Mutating a nanobody against a DUF7079 protein

The target is a DUF7079 domain-containing protein from Betaproteobacteria: MTLSSEDLQTRLPVWEALAEFWLDTELADFRLAHIARVLAASPYSWPEILAIHDFEVAPAVSANLACIAGEWAGFDRDWLCARCQHCAARRQSPWFRILIRLRRPWLRGYTAPYWPLLKLRVEQLRIQD

The starting nanobody, numbered sequentially like the target: QVQLQESGGGLVQAGGSLRLSCTTSGLTSSIYSISWFRQAPGEEREFVGAIFLLSGSTDYADSVKGRFTISRDNAKNTFYLQMNSLKTEDTAVYYCAALTGGFSYKAEHYPYWGQGTQVTVSS

Here is the predicted structure of the unmutated complex.
Amino acid sequence: MTLSSEDLQTRLPVWEALAEFWLDTELADFRLAHIARVLAASPYSWPEILAIHDFEVAPAVSANLACIAGEWAGFDRDWLCARCQHCAARRQSPWFRILIRLRRPWLRGYTAPYWPLLKLRVEQLRIQD
Amino acid sequence: QVQLQESGGGLVQAGGSLRLSCTTSGLTSSIYSISWFRQAPGEEREFVGAIFLLSGSTDYADSVKGRFTISRDNAKNTFYLQMNSLKTEDTAVYYCAALTGGFSYKAEHYPYWGQGTQVTVSS
């Protein structure tokens, strides 16, 4: 599925914020606050944010962790955008969905400490809106 | 290509204030975070503070927390470092640096740097 220019403008900040979980740098509280503010400002429901992470961001960046020998401290916006678009195009494929479901518990375990706190902060920011 | 230029450095007495500017140009829409670093003679570059452009979230090194504030003027693509209650140990060359994605406390992770501006705090 190819995103339109308008959909891409909405999606890109979400991809960038979710990709921060995968960097080697410490995820300090002000970074979690930043991620929460970006996600809260997006039009996506929490289930869709999780789906974007699981199907579009995690597969886009996790292959690089397996191949990268050093610290991954930042990402190139164009690189991230291209890889997340590739995964989004495959998101509806039954084969791709099966692969992601098989890997999901392991990939979720990598980011597990942050999800409950992040959900709470996003929900609180949206109520205060 | 992101380009950065600092200004506003100078000589100030201890206890005084100074405001540094970091003007961005080129592919400024690609900037994700801006960080300030400083380097005293014979020392490595030290993290001072940072701002995420999209959310406005900030963080500061413990040594400057409560004294320094980062802010932004969107109309001029300019970022400010307001330095209050200056101490002689704040004497350094101050640099702004940019990342096009993510954030790091480590200077070696930054691809884009300004040329620096000298701040000297006299007792």

All structures and binding outcomes here are computed predictions, and none has been measured.

1. What is the expected outcome of mutating the binder's leucine 54 to phenylalanine, glycine 56 to serine and aspartate 59 to glycine, all in CDR2? Binding likely improves over the starting design. Leu54 packs against the target's Pro13 and Val38, whereas Phe54 lies on Val38 and Ala41, a nonpolar helical patch that plausibly suits a ring. Ser56 makes no steady contact, and Gly59 gives up most of the aspartate's contact with target Phe30. No single mutation can take the credit, and all three enter the new baseline.

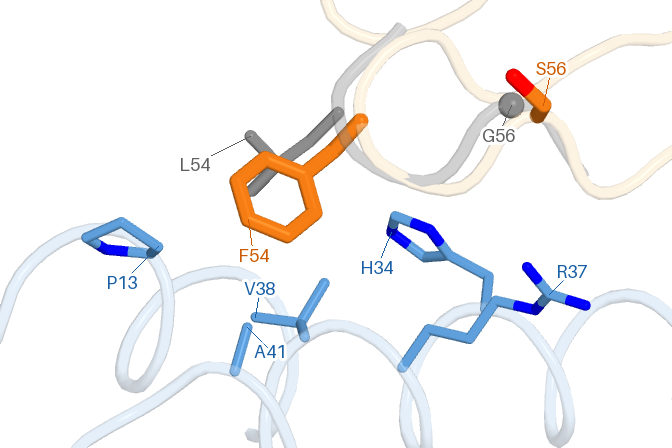
Leucine 54 to phenylalanine and glycine 56 to serine near target Pro13, Val38 and Ala41, with old side chains gray, new ones orange and target residues blue. These views use one predicted model apiece and draw its polar contacts as dashes; the text goes by what most predictions agree on, which may be fewer bonds.

2. Does mutating serine 55 to glutamine, serine 57 to lysine and glycine 59 to asparagine weaken predicted binding? Yes, greatly, so the baseline stays. Ser55 hydrogen-bonds to the target's His34 and rests against Arg37, while Ser57 bonds to the backbone of target Phe30. Longer side chains may not fit so close to this helix, but the variant has no reliable pose to confirm that.

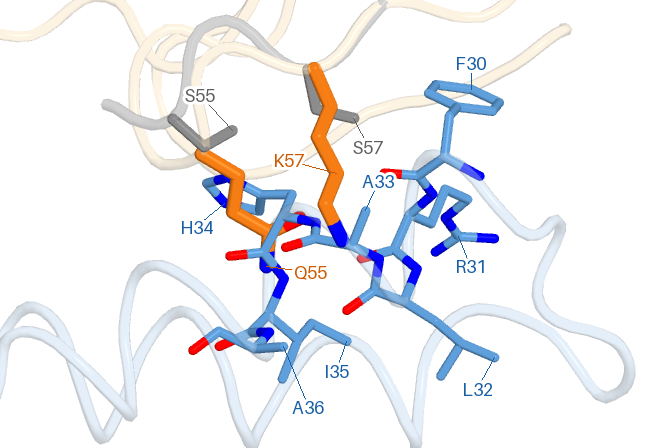
Serine 55 to glutamine and serine 57 to lysine, overlaid on the baseline pose near target Phe30 and His34.

3. What does serine 55 to tyrosine do to predicted affinity? It lowers it sharply, and the mutation is dropped. Tyr55 reaches the target's Arg37, Val38 and Ala41 but lacks the serine's hydrogen bond to His34. The binder's Tyr32 also stops packing on His34, and its Phe52 leaves target Glu20 and Arg31. The bulky ring seems to win its contacts at its neighbors' expense.

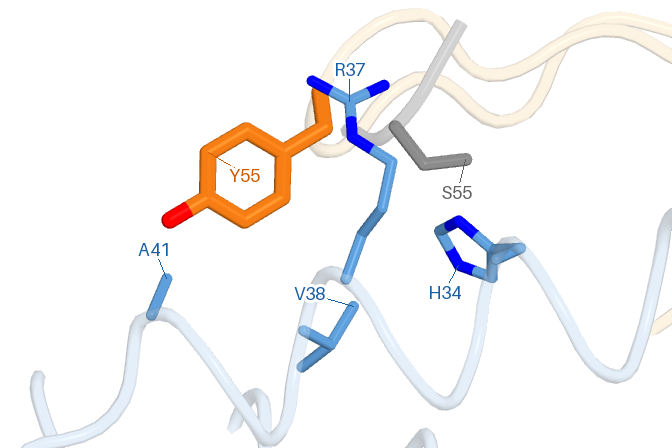
Serine 55 to tyrosine beside target His34, Arg37, Val38 and Ala41.

4. Is binding predicted to be tighter or looser after phenylalanine 103 to glutamate, in CDR3? Much looser, so Phe103 stays. Its ring lies against the target's Phe30 and Arg31, and its backbone bonds to that of Ala73. Glu103 loses these contacts and only grazes Leu23 and Ala73. A negative charge might look attractive near an arginine, but ring packing appears to be what this spot rewards.

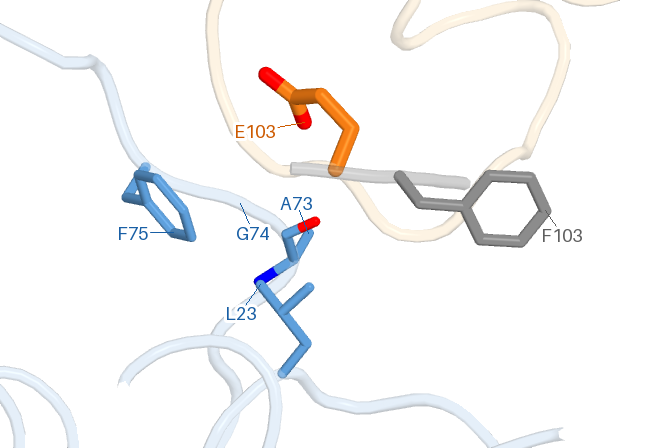
Phenylalanine 103 to glutamate near target Leu23, Ala73 and Phe75, with the old binder overlaid on the new pose.

5. Would threonine 58 to histidine, glycine 59 to tyrosine and glycine 102 to phenylalanine make a stronger or a weaker candidate? A far weaker one, by prediction, and none is kept. Thr58 and Gly59 only brush the target's Phe30, while Gly102 sits lightly by Glu20, Leu23, Ala73 and Gly74. Light contact need not mean room for a ring, although without a dependable pose crowding remains a guess.

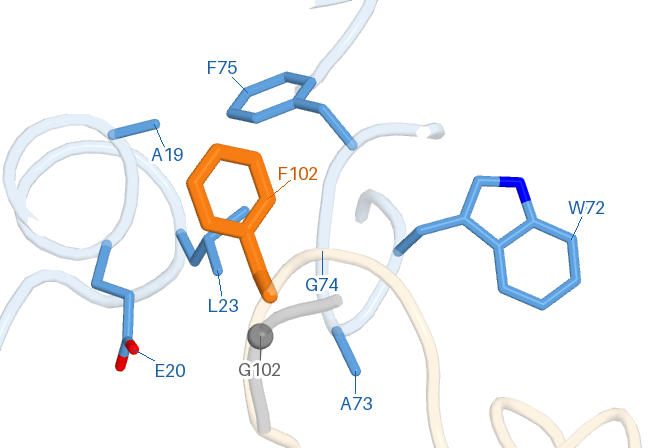
Glycine 102 to phenylalanine, overlaid on the baseline pose near target Glu20, Leu23 and Ala73.

6. Is the predicted effect of phenylalanine 54 to tyrosine on affinity positive, negative or null? About null, and the baseline retains Phe54. Tyr54 still packs on the target's Val38, trading Ala41 for Pro13. Either ring can apparently cover this nonpolar patch, and the added hydroxyl finds no hydrogen-bonding partner on the target.

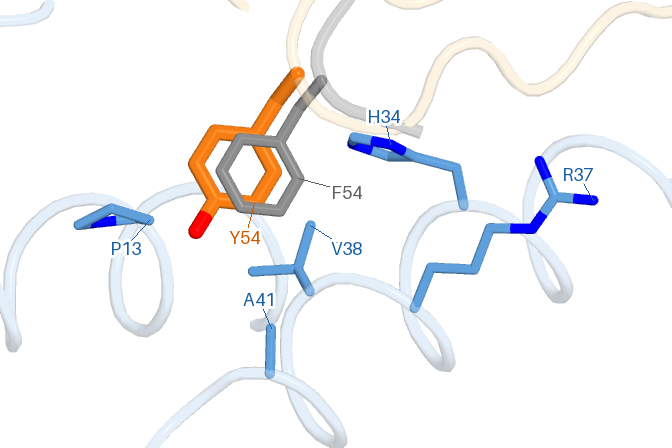
Phenylalanine 54 to tyrosine near target Pro13, Val38 and Ala41.

7. How is glycine 101 to phenylalanine expected to compare with the baseline? It likely binds better, and it becomes the new baseline. Gly101 merely skims the target's Ala73, Gly74 and Phe75. Phe101 settles among Glu16, Ala19, Leu23, Phe75 and Leu80, a largely hydrophobic pocket between helices and a loop. Filling it probably outweighs the contacts that the binder's Phe103 backbone and Ser104 lose with target Ala73.

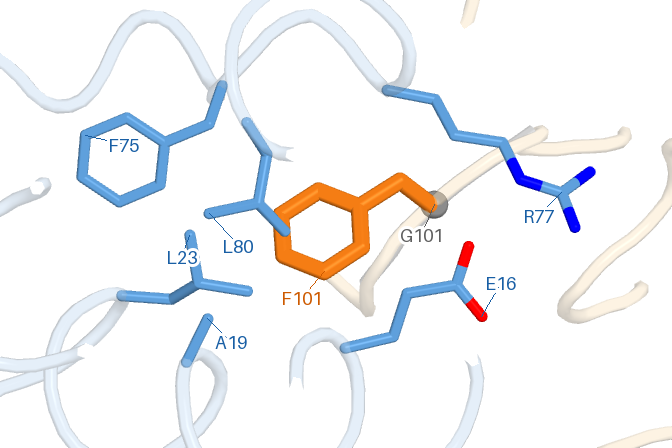
Glycine 101 to phenylalanine among target Glu16, Ala19, Leu23, Phe75 and Leu80.

8. Does phenylalanine 52 to serine make the nanobody a weaker binder? Yes, a much weaker one in the prediction, so Phe52 stays. This CDR2 ring spans the target's Glu20, Phe30, Arg31 and His34, linking two helices. Serine is too small to cover that surface, which may be why the variant finds no convincing pose.

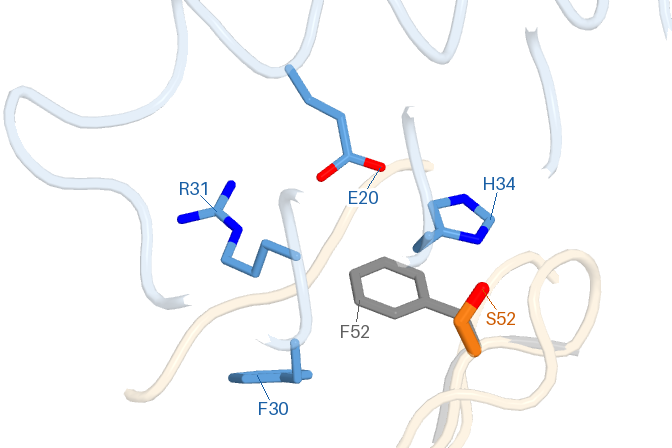
Phenylalanine 52 to serine, overlaid on the baseline pose near target Glu20, Phe30, Arg31 and His34.

9. What does phenylalanine 103 to tyrosine do to computed affinity? It reduces it heavily, and the baseline holds. Tyr103 packs on the target's Phe30 and Arg31 just as phenylalanine does, so the contacts do not explain the drop. The hydroxyl may be poorly accommodated here, even though the same mutation is tolerated at position 54.

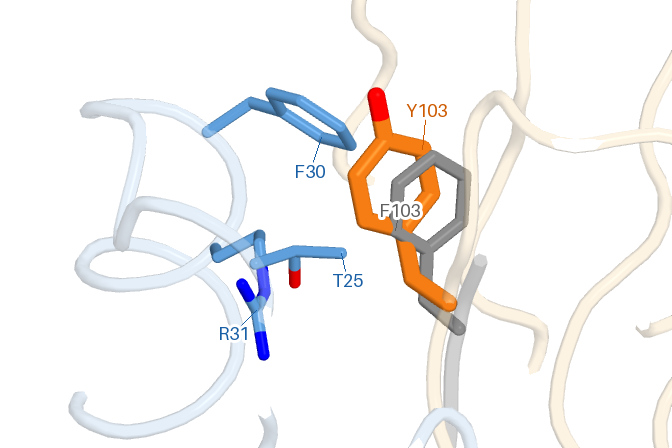
Phenylalanine 103 to tyrosine beside target Thr25, Phe30 and Arg31.

10. Should we expect tighter or looser binding after serine 29 to glycine, tyrosine 32 to asparagine and glycine 102 to proline? Far looser, and all are discarded. In CDR1, Tyr32 packs on the target's Glu16, Glu20 and His34 and hydrogen-bonds to the latter two, while Asn32 scarcely reaches Glu20. Gly29 gains a backbone bond to target Arg77, and Pro102 gains packing on Leu23 and Trp72. Losing the tyrosine is a plausible cause, though this variant does not isolate it.

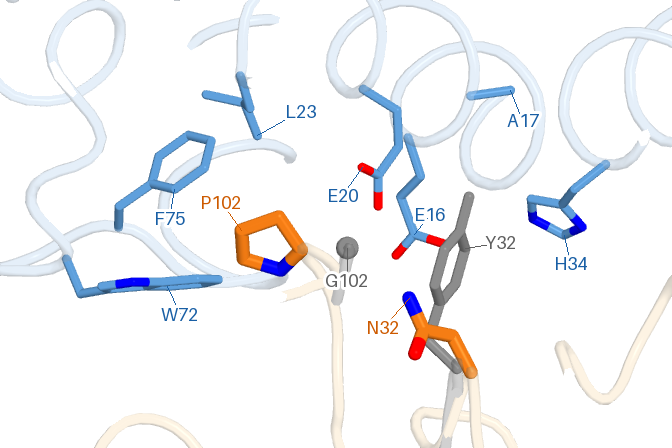
Tyrosine 32 to asparagine and glycine 102 to proline near target Glu20, Leu23, His34 and Trp72.

11. Would glycine 59 to tyrosine, phenylalanine 103 to threonine and tyrosine 105 to lysine give a stronger or a weaker candidate? A much weaker one, the prediction suggests, leaving the baseline unchanged. Gly59 and Tyr105 have only slight contact with the target's Phe30, but Phe103 packs on both Phe30 and Arg31. Its removal is a natural suspect given the earlier mutations there, though no trustworthy pose emerges to apportion blame.

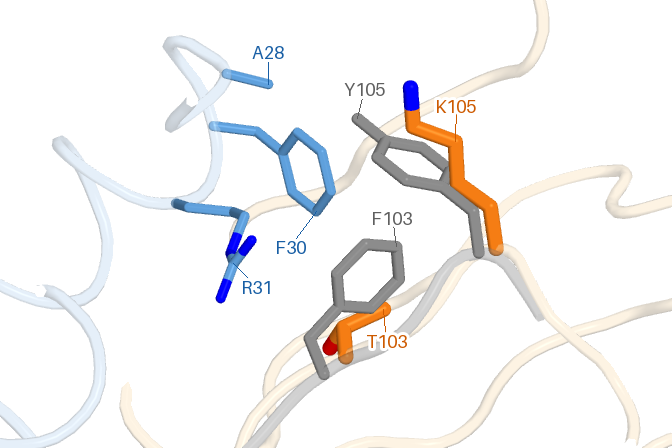
Phenylalanine 103 to threonine and tyrosine 105 to lysine, overlaid on the baseline pose near target Ala28, Phe30 and Arg31.

12. Is the computed effect of serine 55 to glutamine, on its own, positive, negative or null? Strongly negative, so Ser55 remains. Gln55 touches the target's Arg37 but loses His34. The binder's Tyr32 no longer packs on His34 either, and Ser57 swaps its bond to the Phe30 backbone for one to Arg37. Glutamine can form hydrogen bonds, but it seems too long to take the serine's place.

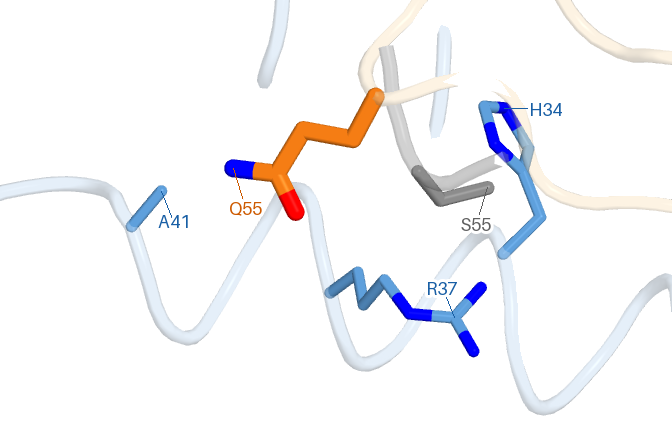
Serine 55 to glutamine beside target His34, Arg37 and Ala41.

13. What is the expected outcome of tyrosine 32 to phenylalanine? Binding is likely badly impaired, and Tyr32 is retained. The mutation removes only the hydroxyl, the group that lets this side chain hydrogen-bond to the target's Glu20 and His34, yet the variant cannot be placed with confidence. Those bonds appear essential, with a ring alone insufficient in such polar surroundings.

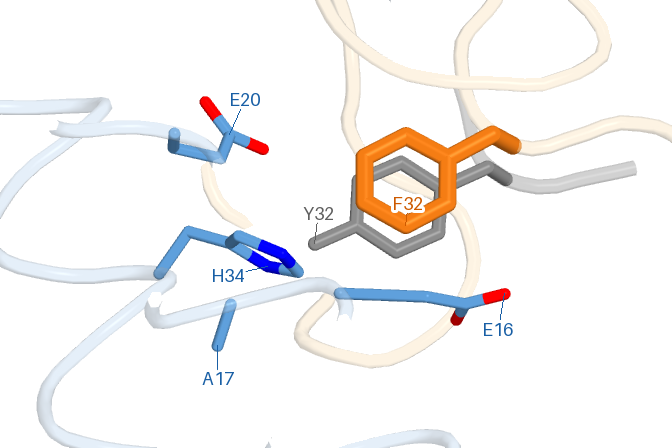
Tyrosine 32 to phenylalanine near target Glu16, Glu20 and His34.

14. Does mutating tyrosine 32 to threonine, phenylalanine 101 to tyrosine and glycine 102 to lysine weaken predicted binding? Yes, severely, and the baseline stands. Threonine has a hydroxyl but is probably too short to bridge the target's Glu20 and His34. The other mutations bring polar groups toward the hydrophobic surface around target Leu23. With no reliable pose, their separate effects are unknown.

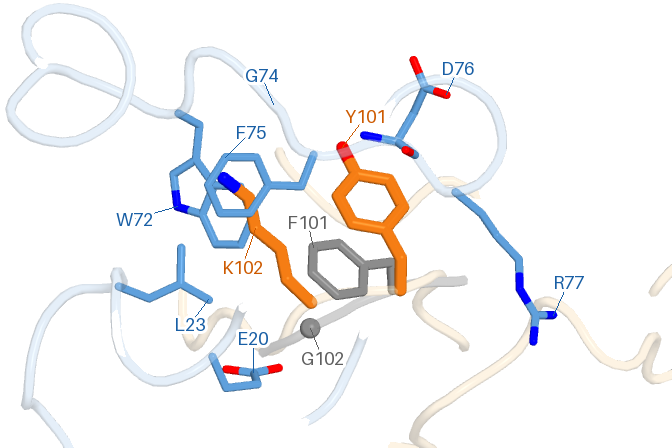
Phenylalanine 101 to tyrosine and glycine 102 to lysine, overlaid for comparison near target Glu20, Leu23 and Phe75.

15. What do phenylalanine 54 to tyrosine, serine 55 to alanine and phenylalanine 103 to tryptophan do to modelled affinity? They lower it greatly, and none is adopted. Tyr54 again rests on the target's Pro13 and Val38, and since it is roughly neutral alone, suspicion falls on the others. Ala55 cannot make the serine's bond to target His34 and hardly touches it, suggesting that smallness is not enough. Trp103 keeps Phe30 and Arg31 and adds Ala28, but the binder's Tyr32 and Phe52 both lose some packing.

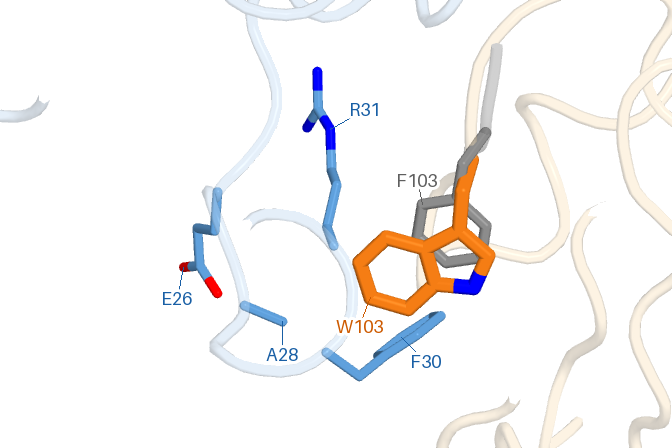
Phenylalanine 103 to tryptophan beside target Ala28, Phe30 and Arg31.

16. Is binding expected to be tighter or looser after serine 57 to glycine, glycine 102 to histidine and tyrosine 105 to phenylalanine? Much looser, so the baseline is kept. Gly57 lacks the side chain with which serine meets the target's Phe30 backbone and His34. His102 adds bulk near target Leu23, and Phe105 alters a residue that only grazes Ala28 and Phe30. No credible pose shows which matters most.

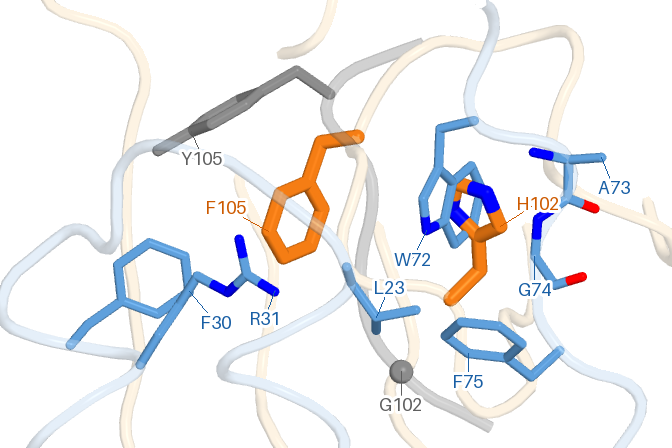
Glycine 102 to histidine and tyrosine 105 to phenylalanine, overlaid on the baseline pose near target Leu23, Phe30 and Trp72.

The best design overall is variant 7, carrying leucine 54 to phenylalanine, glycine 56 to serine, aspartate 59 to glycine and glycine 101 to phenylalanine. It is predicted to bind better than the start, with moderate confidence in its interface.

Its sequence is: QVQLQESGGGLVQAGGSLRLSCTTSGLTSSIYSISWFRQAPGEEREFVGAIFLFSSSTGYADSVKGRFTISRDNAKNTFYLQMNSLKTEDTAVYYCAALTFGFSYKAEHYPYWGQGTQVTVSS

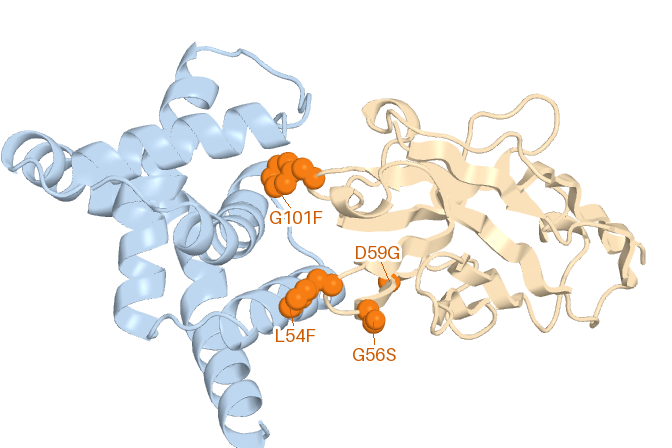
The final complex, with the target pale blue, the binder pale orange and side chains that differ from the start as orange spheres.

Against this target, the predictions favor aromatic rings on the nonpolar patches and well-placed hydroxyls around its His34. The binder's Phe101 fills the pocket lined by Ala19, Leu23, Phe75 and Leu80, and its Phe52 and Phe103 cover Phe30 and Arg31. Position 54 accepts phenylalanine or tyrosine against target Val38. Position 32 needs tyrosine to bond with target Glu20 and His34, and position 55 needs a short hydrogen-bonding side chain, serine, at that same histidine.

The predictions argue against removing the hydroxyl at 32, shrinking 52, enlarging 55, or putting glutamate or even tyrosine at 103. They also lean toward keeping Ser57, Gly59 and Gly102, though these are only ever changed alongside other residues. Extra contacts do not appear worth having when they disturb the packing and hydrogen bonds around the target's Glu20, Phe30 and His34.